The target was the minor capsid protein from Ruminococcus sp.

Target sequence: MAGVTITLNMAAVKERLQEAAQRAVADTAMAALKDCNYYCKQDQGQLIASSQIHSEPEKGILRWKTPYARRQYYLDAARKKPNPNARKMWAHHAASVHGAEWLLRMQTAFTKYAKER

Starting nanobody, numbered sequentially along the chain: EVQLVESGGGLVQAGGFLRLSCELRGSTSGPYLMAWFRQAPGKEREFVAGMGRGSYSAEFVKGRFTISRDNAKSTVYLQMSSLKPEDTAIYFCARLDLSGGEIIFGDFDYWGRGTQVTVSS

Folding the sequences together gives this model.
Amino acid sequence: MAGVTITLNMAAVKERLQEAAQRAVADTAMAALKDCNYYCKQDQGQLIASSQIHSEPEKGILRWKTPYARRQYYLDAARKKPNPNARKMWAHHAASVHGAEWLLRMQTAFTKYAKER
Amino acid sequence: EVQLVESGGGLVQAGGFLRLSCELRGSTSGPYLMAWFRQAPGKEREFVAGMGRGSYSAEFVKGRFTISRDNAKSTVYLQMSSLKPEDTAIYFCARLDLSGGEIIFGDFDYWGRGTQVTVSS
Repeated sequence: MAGVTITLNMAAVKERLQEAAQRAVADTAMAALKDCNYYCKQDQGQLIASSQIHSEPEKGILRWKTPYARRQYYLDAARKKPNPNARKMWAHHAASVHGAEWLLRMQTAFTKYAKER
Repeated sequence: EVQLVESGGGLVQAGGFLRLSCELRGSTSGPYLMAWFRQAPGKEREFVAGMGRGSYSAEFVKGRFTISRDNAKSTVYLQMSSLKPEDTAIYFCARLDLSGGEIIFGDFDYWGRGTQVTVSS
């Protein structure tokens, strides 16, 4: 009954799959952030910059952080300069346009990283 | 503490109608948004419609779902029409305090327990 060898093999496999998943999530989150910011209100650039600083791609967390971010996201009308694509609820819009693409990207990246070494 | 209590879910045939209710309980201060999200089995929770000063809805439900509010009852409604089997999901009421300076995509400050909507073909 060689339980030690089986335990070590399973622990190593689990760790590699977890790493592959984390890398795939990070890759996908970074692509999704770019897609979201294509529609993000730009005005002085504070919202976009805050998302690049405060997001946690390895956890799949996209975050915009400014004093009025919530009002700008849900309530205030978007100015079309300097970003003519700007709109309210920019991340929800990006998800509606790109969601299938993000899912495919996640699956592809996970398969790639799970096969590495 | 803020509590959100959903009701009105159930089984309905395709093409049918359903009205979900969300009662806001607890003290509130400052401006806030109420919203409906849904989650189908095996899928991520997704935004359906929200209401602050005005109403907003996701593109996939545009023209079929209407969000409204009764301030006297502290209740927000989601009127669902032309229901399709793909609308089958658990529907969650959520609240976001608008005075905050942080948006995390897919997340709100307070969540209800959800109410099941099942649309049969």

All structures and effects on binding described here were predicted by computer, and none was measured in a lab.

## Design 1: L96A+E102D+F105Y+D109R

These changes in the binder's CDR3 shortened two side chains, added a ring hydroxyl and reversed a charge. The starting nanobody had no reliable placement on the target, so its contacts were unknown. The combination was computed to be unfavorable. It could not be placed either, and no single change could be blamed.

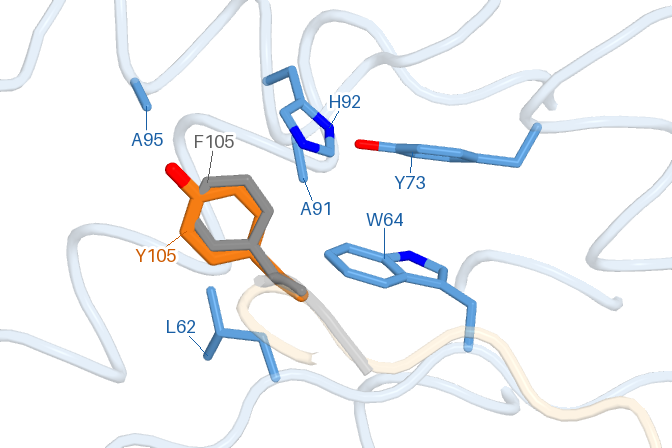
F105Y is shown with the old side chain in gray, the new one in orange, and target L62, W64, Y73, A91, H92 and A95 in blue. Dashes in these pictures mark polar contacts in a single prediction; a bond that most other predictions lack is treated as absent in the text.

## Design 2: E102D

Alone, E102D shortened an acidic side chain with no known partners. The computed effect was neutral, and the starting sequence remained the parent. The binding geometry was still uncertain.

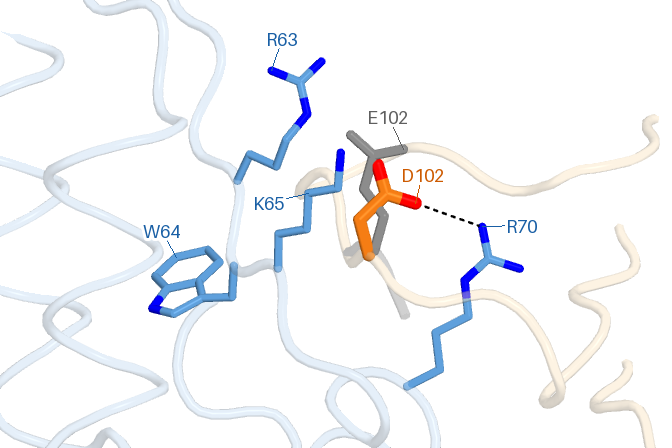
E102D is shown with target R63, W64, K65 and R70.

## Design 3: F105R

A flexible, positive side chain replaced a CDR3 phenyl ring whose contacts were undefined. This was computed to be unfavorable, with no trustworthy complex to explain why.

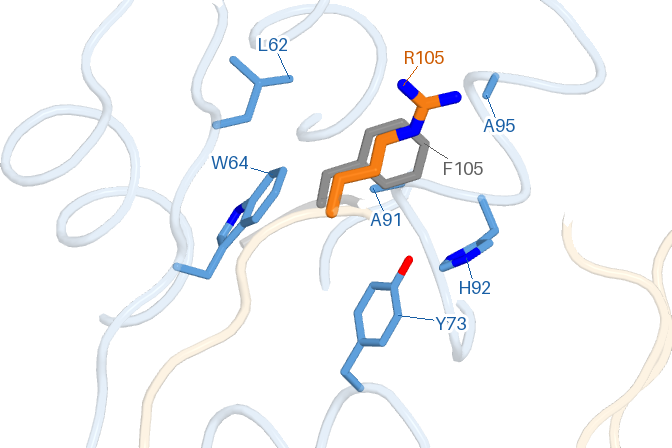
F105R appears with target L62, W64, Y73, A91, H92 and A95.

## Design 4: L96P+D97Y+L98I+G100E

In the same unplaced parent, the start of CDR3 received a proline, an aromatic ring, a beta-branched side chain and a glutamate. Together they were computed to be unfavorable. Again no dependable pose emerged, leaving the cause open.

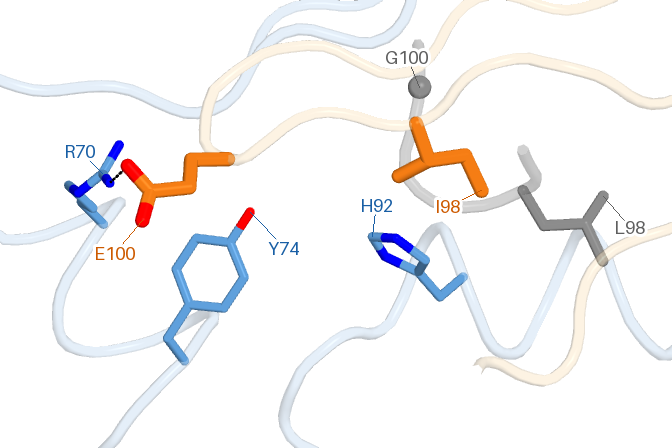
L98I and G100E are shown with target R70, Y74 and H92, with the old binder laid onto the new pose.

## Design 5: I103Y

CDR3 residue I103, also without assignable contacts, became tyrosine. The change was computed to be favorable, and this design became the parent.

A credible complex now appeared. Binder Y103 formed a backbone-to-backbone hydrogen bond with target W64, lay against target A69, R70, Y73 and Y74, and hydrogen-bonded to Y74. Fitting the ring against this helix may have helped settle the loop in this parent.

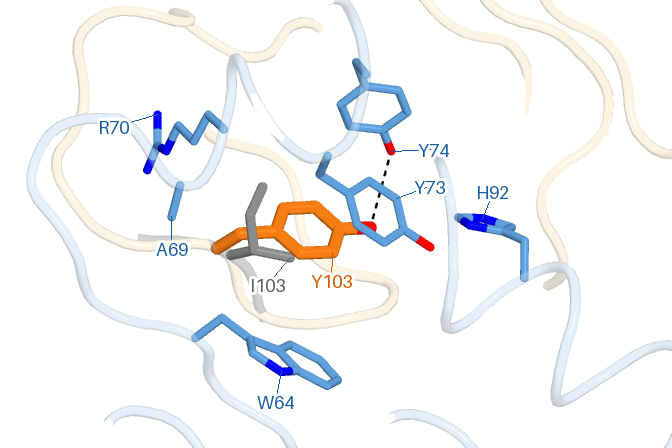
I103Y is shown among target W64, A69, R70, Y73, Y74 and H92.

## Design 6: F105L

Binder F105 paired its backbone with target L62 and rested against target L62, A91 and H92. Leucine here was computed to be strongly unfavorable. The defined pose was lost, suggesting that hydrophobicity alone could not replace the flat ring.

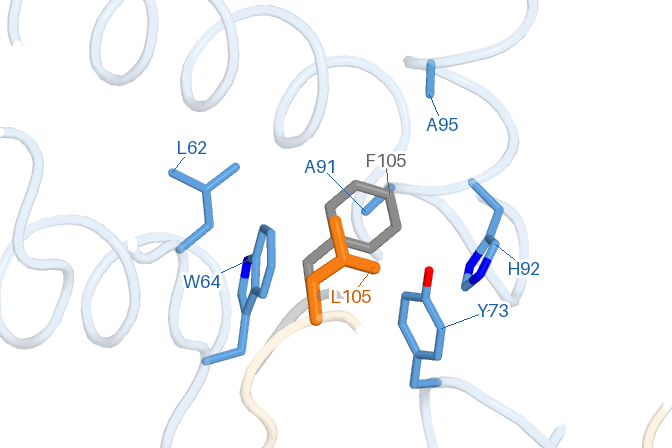
F105L is drawn beside target L62, W64, Y73, A91, H92 and A95.

## Design 7: Y56F

In CDR2, Y56 hydrogen-bonded to the backbone of target Y74 and contacted target Y74, L75 and M89. Removing its hydroxyl was computed to be favorable, and the change was kept.

F56 still met target Y74 and M89, but the hydrogen bond was gone, and both it and binder L98 lost contact with target L75. Perhaps that bond had not repaid the cost of stripping water from a hydroxyl on this largely nonpolar patch.

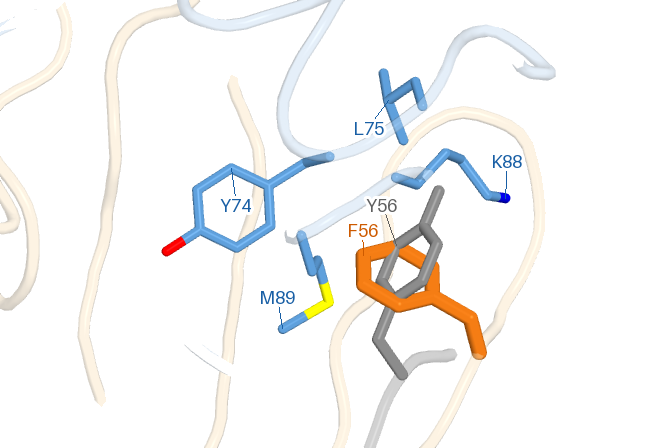
Y56F is shown with target Y74, L75, K88 and M89.

## Design 8: I104F

Phenylalanine replaced CDR3 residue I104, which lay across target I61 and R63. The result was computed to be highly unfavorable. The nanobody could no longer be placed reliably, possibly because the bulky ring disturbed the backbone pairing on either side of it.

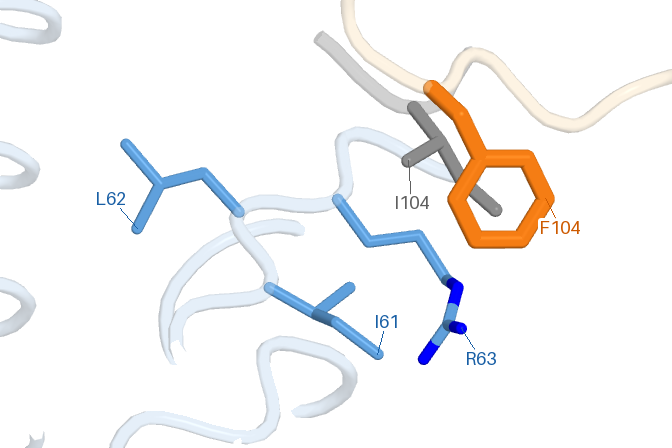
I104F appears beside target I61, L62 and R63.

## Design 9: F108Y

This change added a hydroxyl to F108, a CDR3 residue leaning on target Y74. It was computed to be unfavorable. Y108 kept the packing and added a hydrogen bond to target Y74, while binder I104 lost contact with target I61. Accommodating the hydroxyl may have shifted the loop.

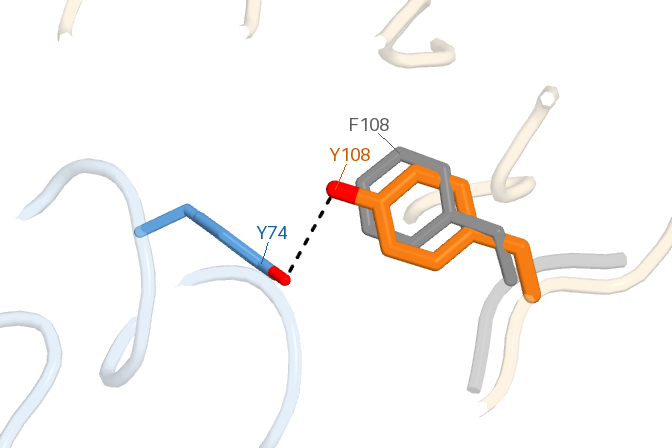
F108Y is shown with target Y74.

## Design 10: F108L

The same ring against target Y74 was exchanged for leucine, which was computed to be unfavorable. L108 only grazed that tyrosine, although binder L98 regained target L75. The smaller side chain probably offered too little surface.

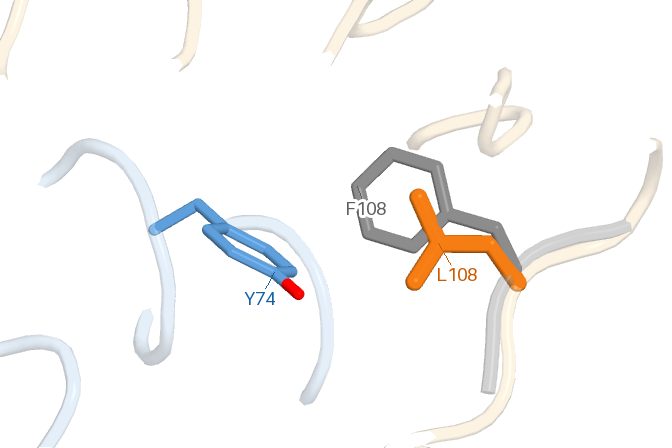
F108L is drawn next to target Y74.

## Design 11: Y103V

Valine replaced binder Y103, which touched target A69, R70, Y73 and Y74 and hydrogen-bonded to W64 and Y74. The change was computed to be roughly neutral, and the parent kept tyrosine.

V103 preserved all but the contacts with target Y74. Binder L98 and F105 picked up target L75 and A95, respectively, while binder I104 lost target I61. These gains may have compensated. The ring was thus dispensable in this parent, and the contacts did not explain why the similar isoleucine had given no clear pose earlier.

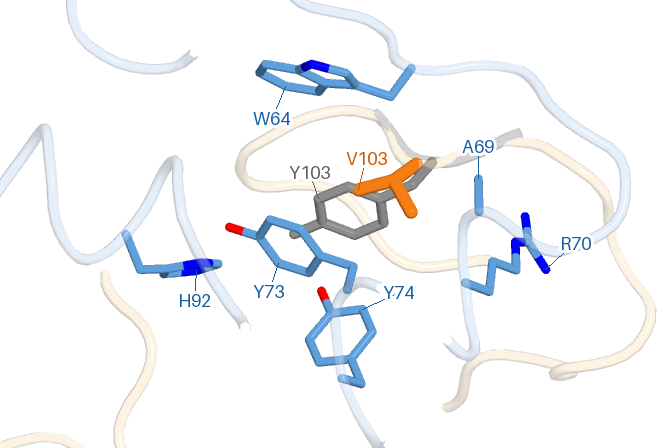
Y103V is shown among target W64, A69, R70, Y73, Y74 and H92.

## Design 12: F108W

Binder F108, still resting on target Y74, became tryptophan. Computed to be favorable, this design took over as the parent.

W108 both packed against and hydrogen-bonded to target Y74, and binder L33 gained contact with target L75. Since tyrosine had also made a hydrogen bond, the broader indole surface and its geometry were the likelier explanation.

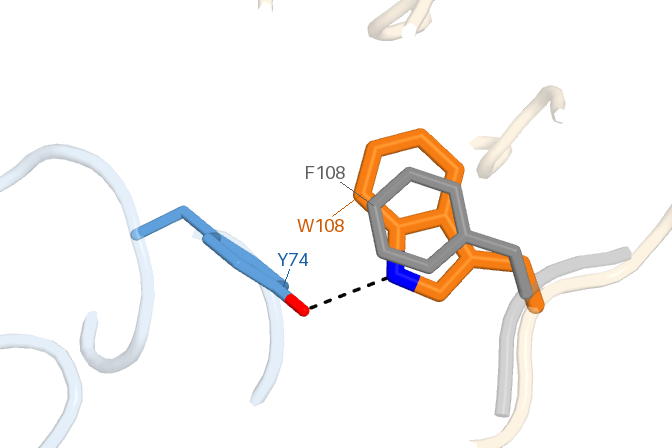
F108W appears with target Y74.

## Design 13: D97E

CDR3 residue D97 hydrogen-bonded to target R70 through its own backbone. Lengthening it to glutamate was computed to make little difference and was not carried forward. The bond persisted, as did the negative charge, which may explain the tolerance.

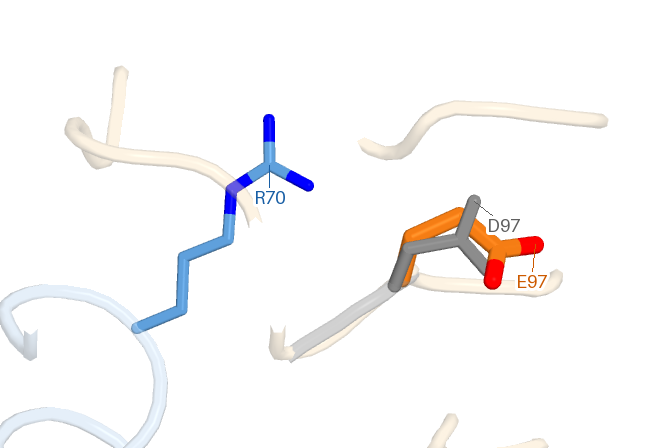
D97E is shown with target R70.

## Design 14: F105S

In this parent, F105 paired with the backbone of target L62 and covered target A91 and H92. A small, polar serine was computed to be very unfavorable. As with leucine, no reliable pose remained, suggesting that the backbone pairing needed support from the ring.

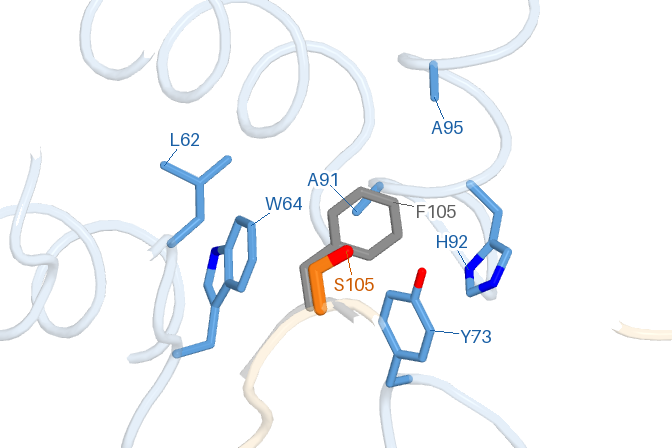
F105S is drawn with target L62, W64, Y73, A91, H92 and A95.

## Design 15: D97G

Glycine removed the side chain of binder D97, whose backbone bonded to target R70. This was computed to be strongly unfavorable. The bond survived, so the contacts did not explain the drop. Extra flexibility or the loss of negative charge near the arginine would both fit the tolerance of glutamate.

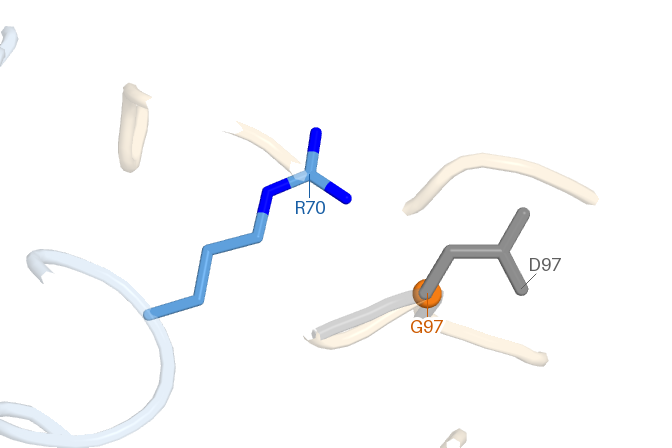
D97G appears beside target R70.

## Design 16: L33Y

In CDR1, L33 sat against target Y74 and L75. Tyrosine in its place was computed to be highly unfavorable. The complex became uncertain, perhaps because the longer ring and its hydroxyl did not fit the space leucine had filled.

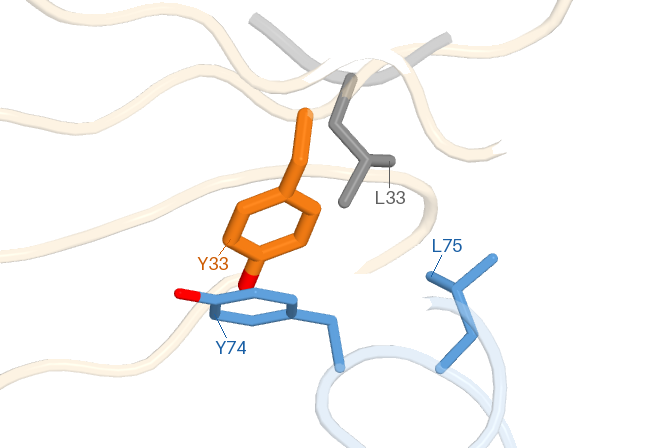
L33Y is shown with target Y74 and L75.

## Design 17: Y103W

Tryptophan replaced binder Y103, which bonded to target W64 and Y74 and lay along the target helix from A69 to Y74. The larger ring was computed to be unfavorable.

W103 retained those interactions and added packing with target W64, A91 and H92. Binder E59 gained hydrogen bonds to target H93 and S96, while binder I104 lost target I61. The added contacts did not explain the outcome, though the indole may have crowded the patch used by binder F105.

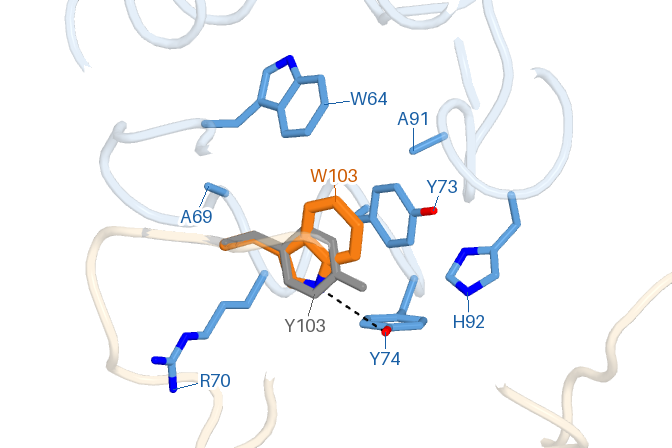
Y103W is drawn among target W64, A69, R70, Y73, Y74, A91 and H92.

## Design 18: S57Y+G100P+G101Q+I104T

In CDR2, S57 had no lasting contact with the target. In CDR3, G100 brushed target P67 and R70, G101 paired backbones with target T66, and I104 rested on target I61 and R63. The four changes together were computed to be favorable and were kept.

P100 now pressed against target R70, and Q101 kept the backbone bond while reaching target P67. T104 traded packing for a hydrogen bond to target R63, and binder E102 gained a salt bridge with target R70. Y57 made no persistent contact. Replacing two glycines may have stiffened the loop, but no change was tested alone.

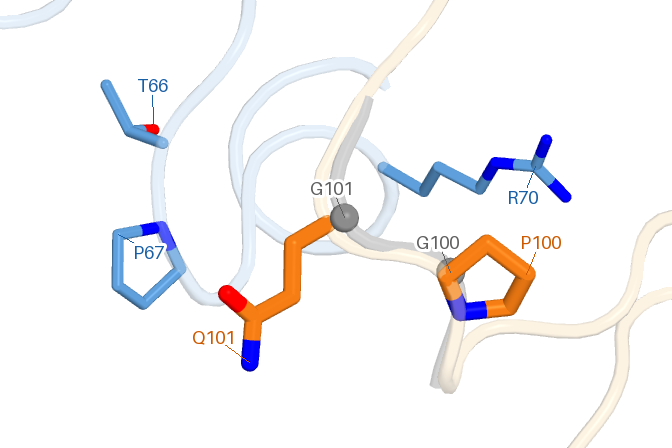
G101Q and G100P are shown with target T66, P67 and R70.

## What the predictions favored

Design 18 was the best overall, carrying Y56F+S57Y+G100P+G101Q+I103Y+I104T+F108W. It was computed to be far more favorable than the start, with a confidently modelled interface.

Final sequence: EVQLVESGGGLVQAGGFLRLSCELRGSTSGPYLMAWFRQAPGKEREFVAGMGRGSFYAEFVKGRFTISRDNAKSTVYLQMSSLKPEDTAIYFCARLDLSPQEYTFGDWDYWGRGTQVTVSS

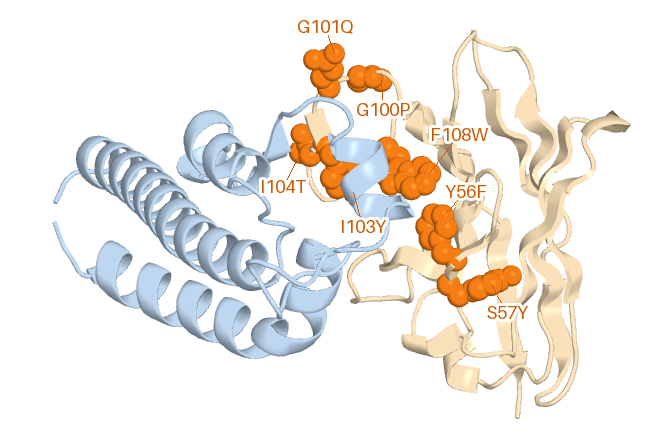
The final complex is shown with the target in pale blue, the binder in pale orange and side chains that differ from the start as orange spheres.

The predictions favored a CDR3 whose backbone at 101, 103 and 105 paired with target T66, W64 and L62. Target R70 was a hub, with packing from binder L96, L98, P100 and Y103 and salt bridges from E102 and D109. Binder L33, F56, L96, Y103 and W108 surrounded target Y74, while F56 and framework F47 covered target M89.

The preferred binder side chains were phenylalanine at 56 and 105, tryptophan at 108, leucine at 33, an acid at 97, tyrosine or valine at 103, and a beta-branched residue at 104. The largest predicted penalties came from losing the ring at 105, placing glycine at 97, or putting an aromatic ring at 33 or 104. Extra contacts alone did not improve predicted binding, as Y108 and W103 showed.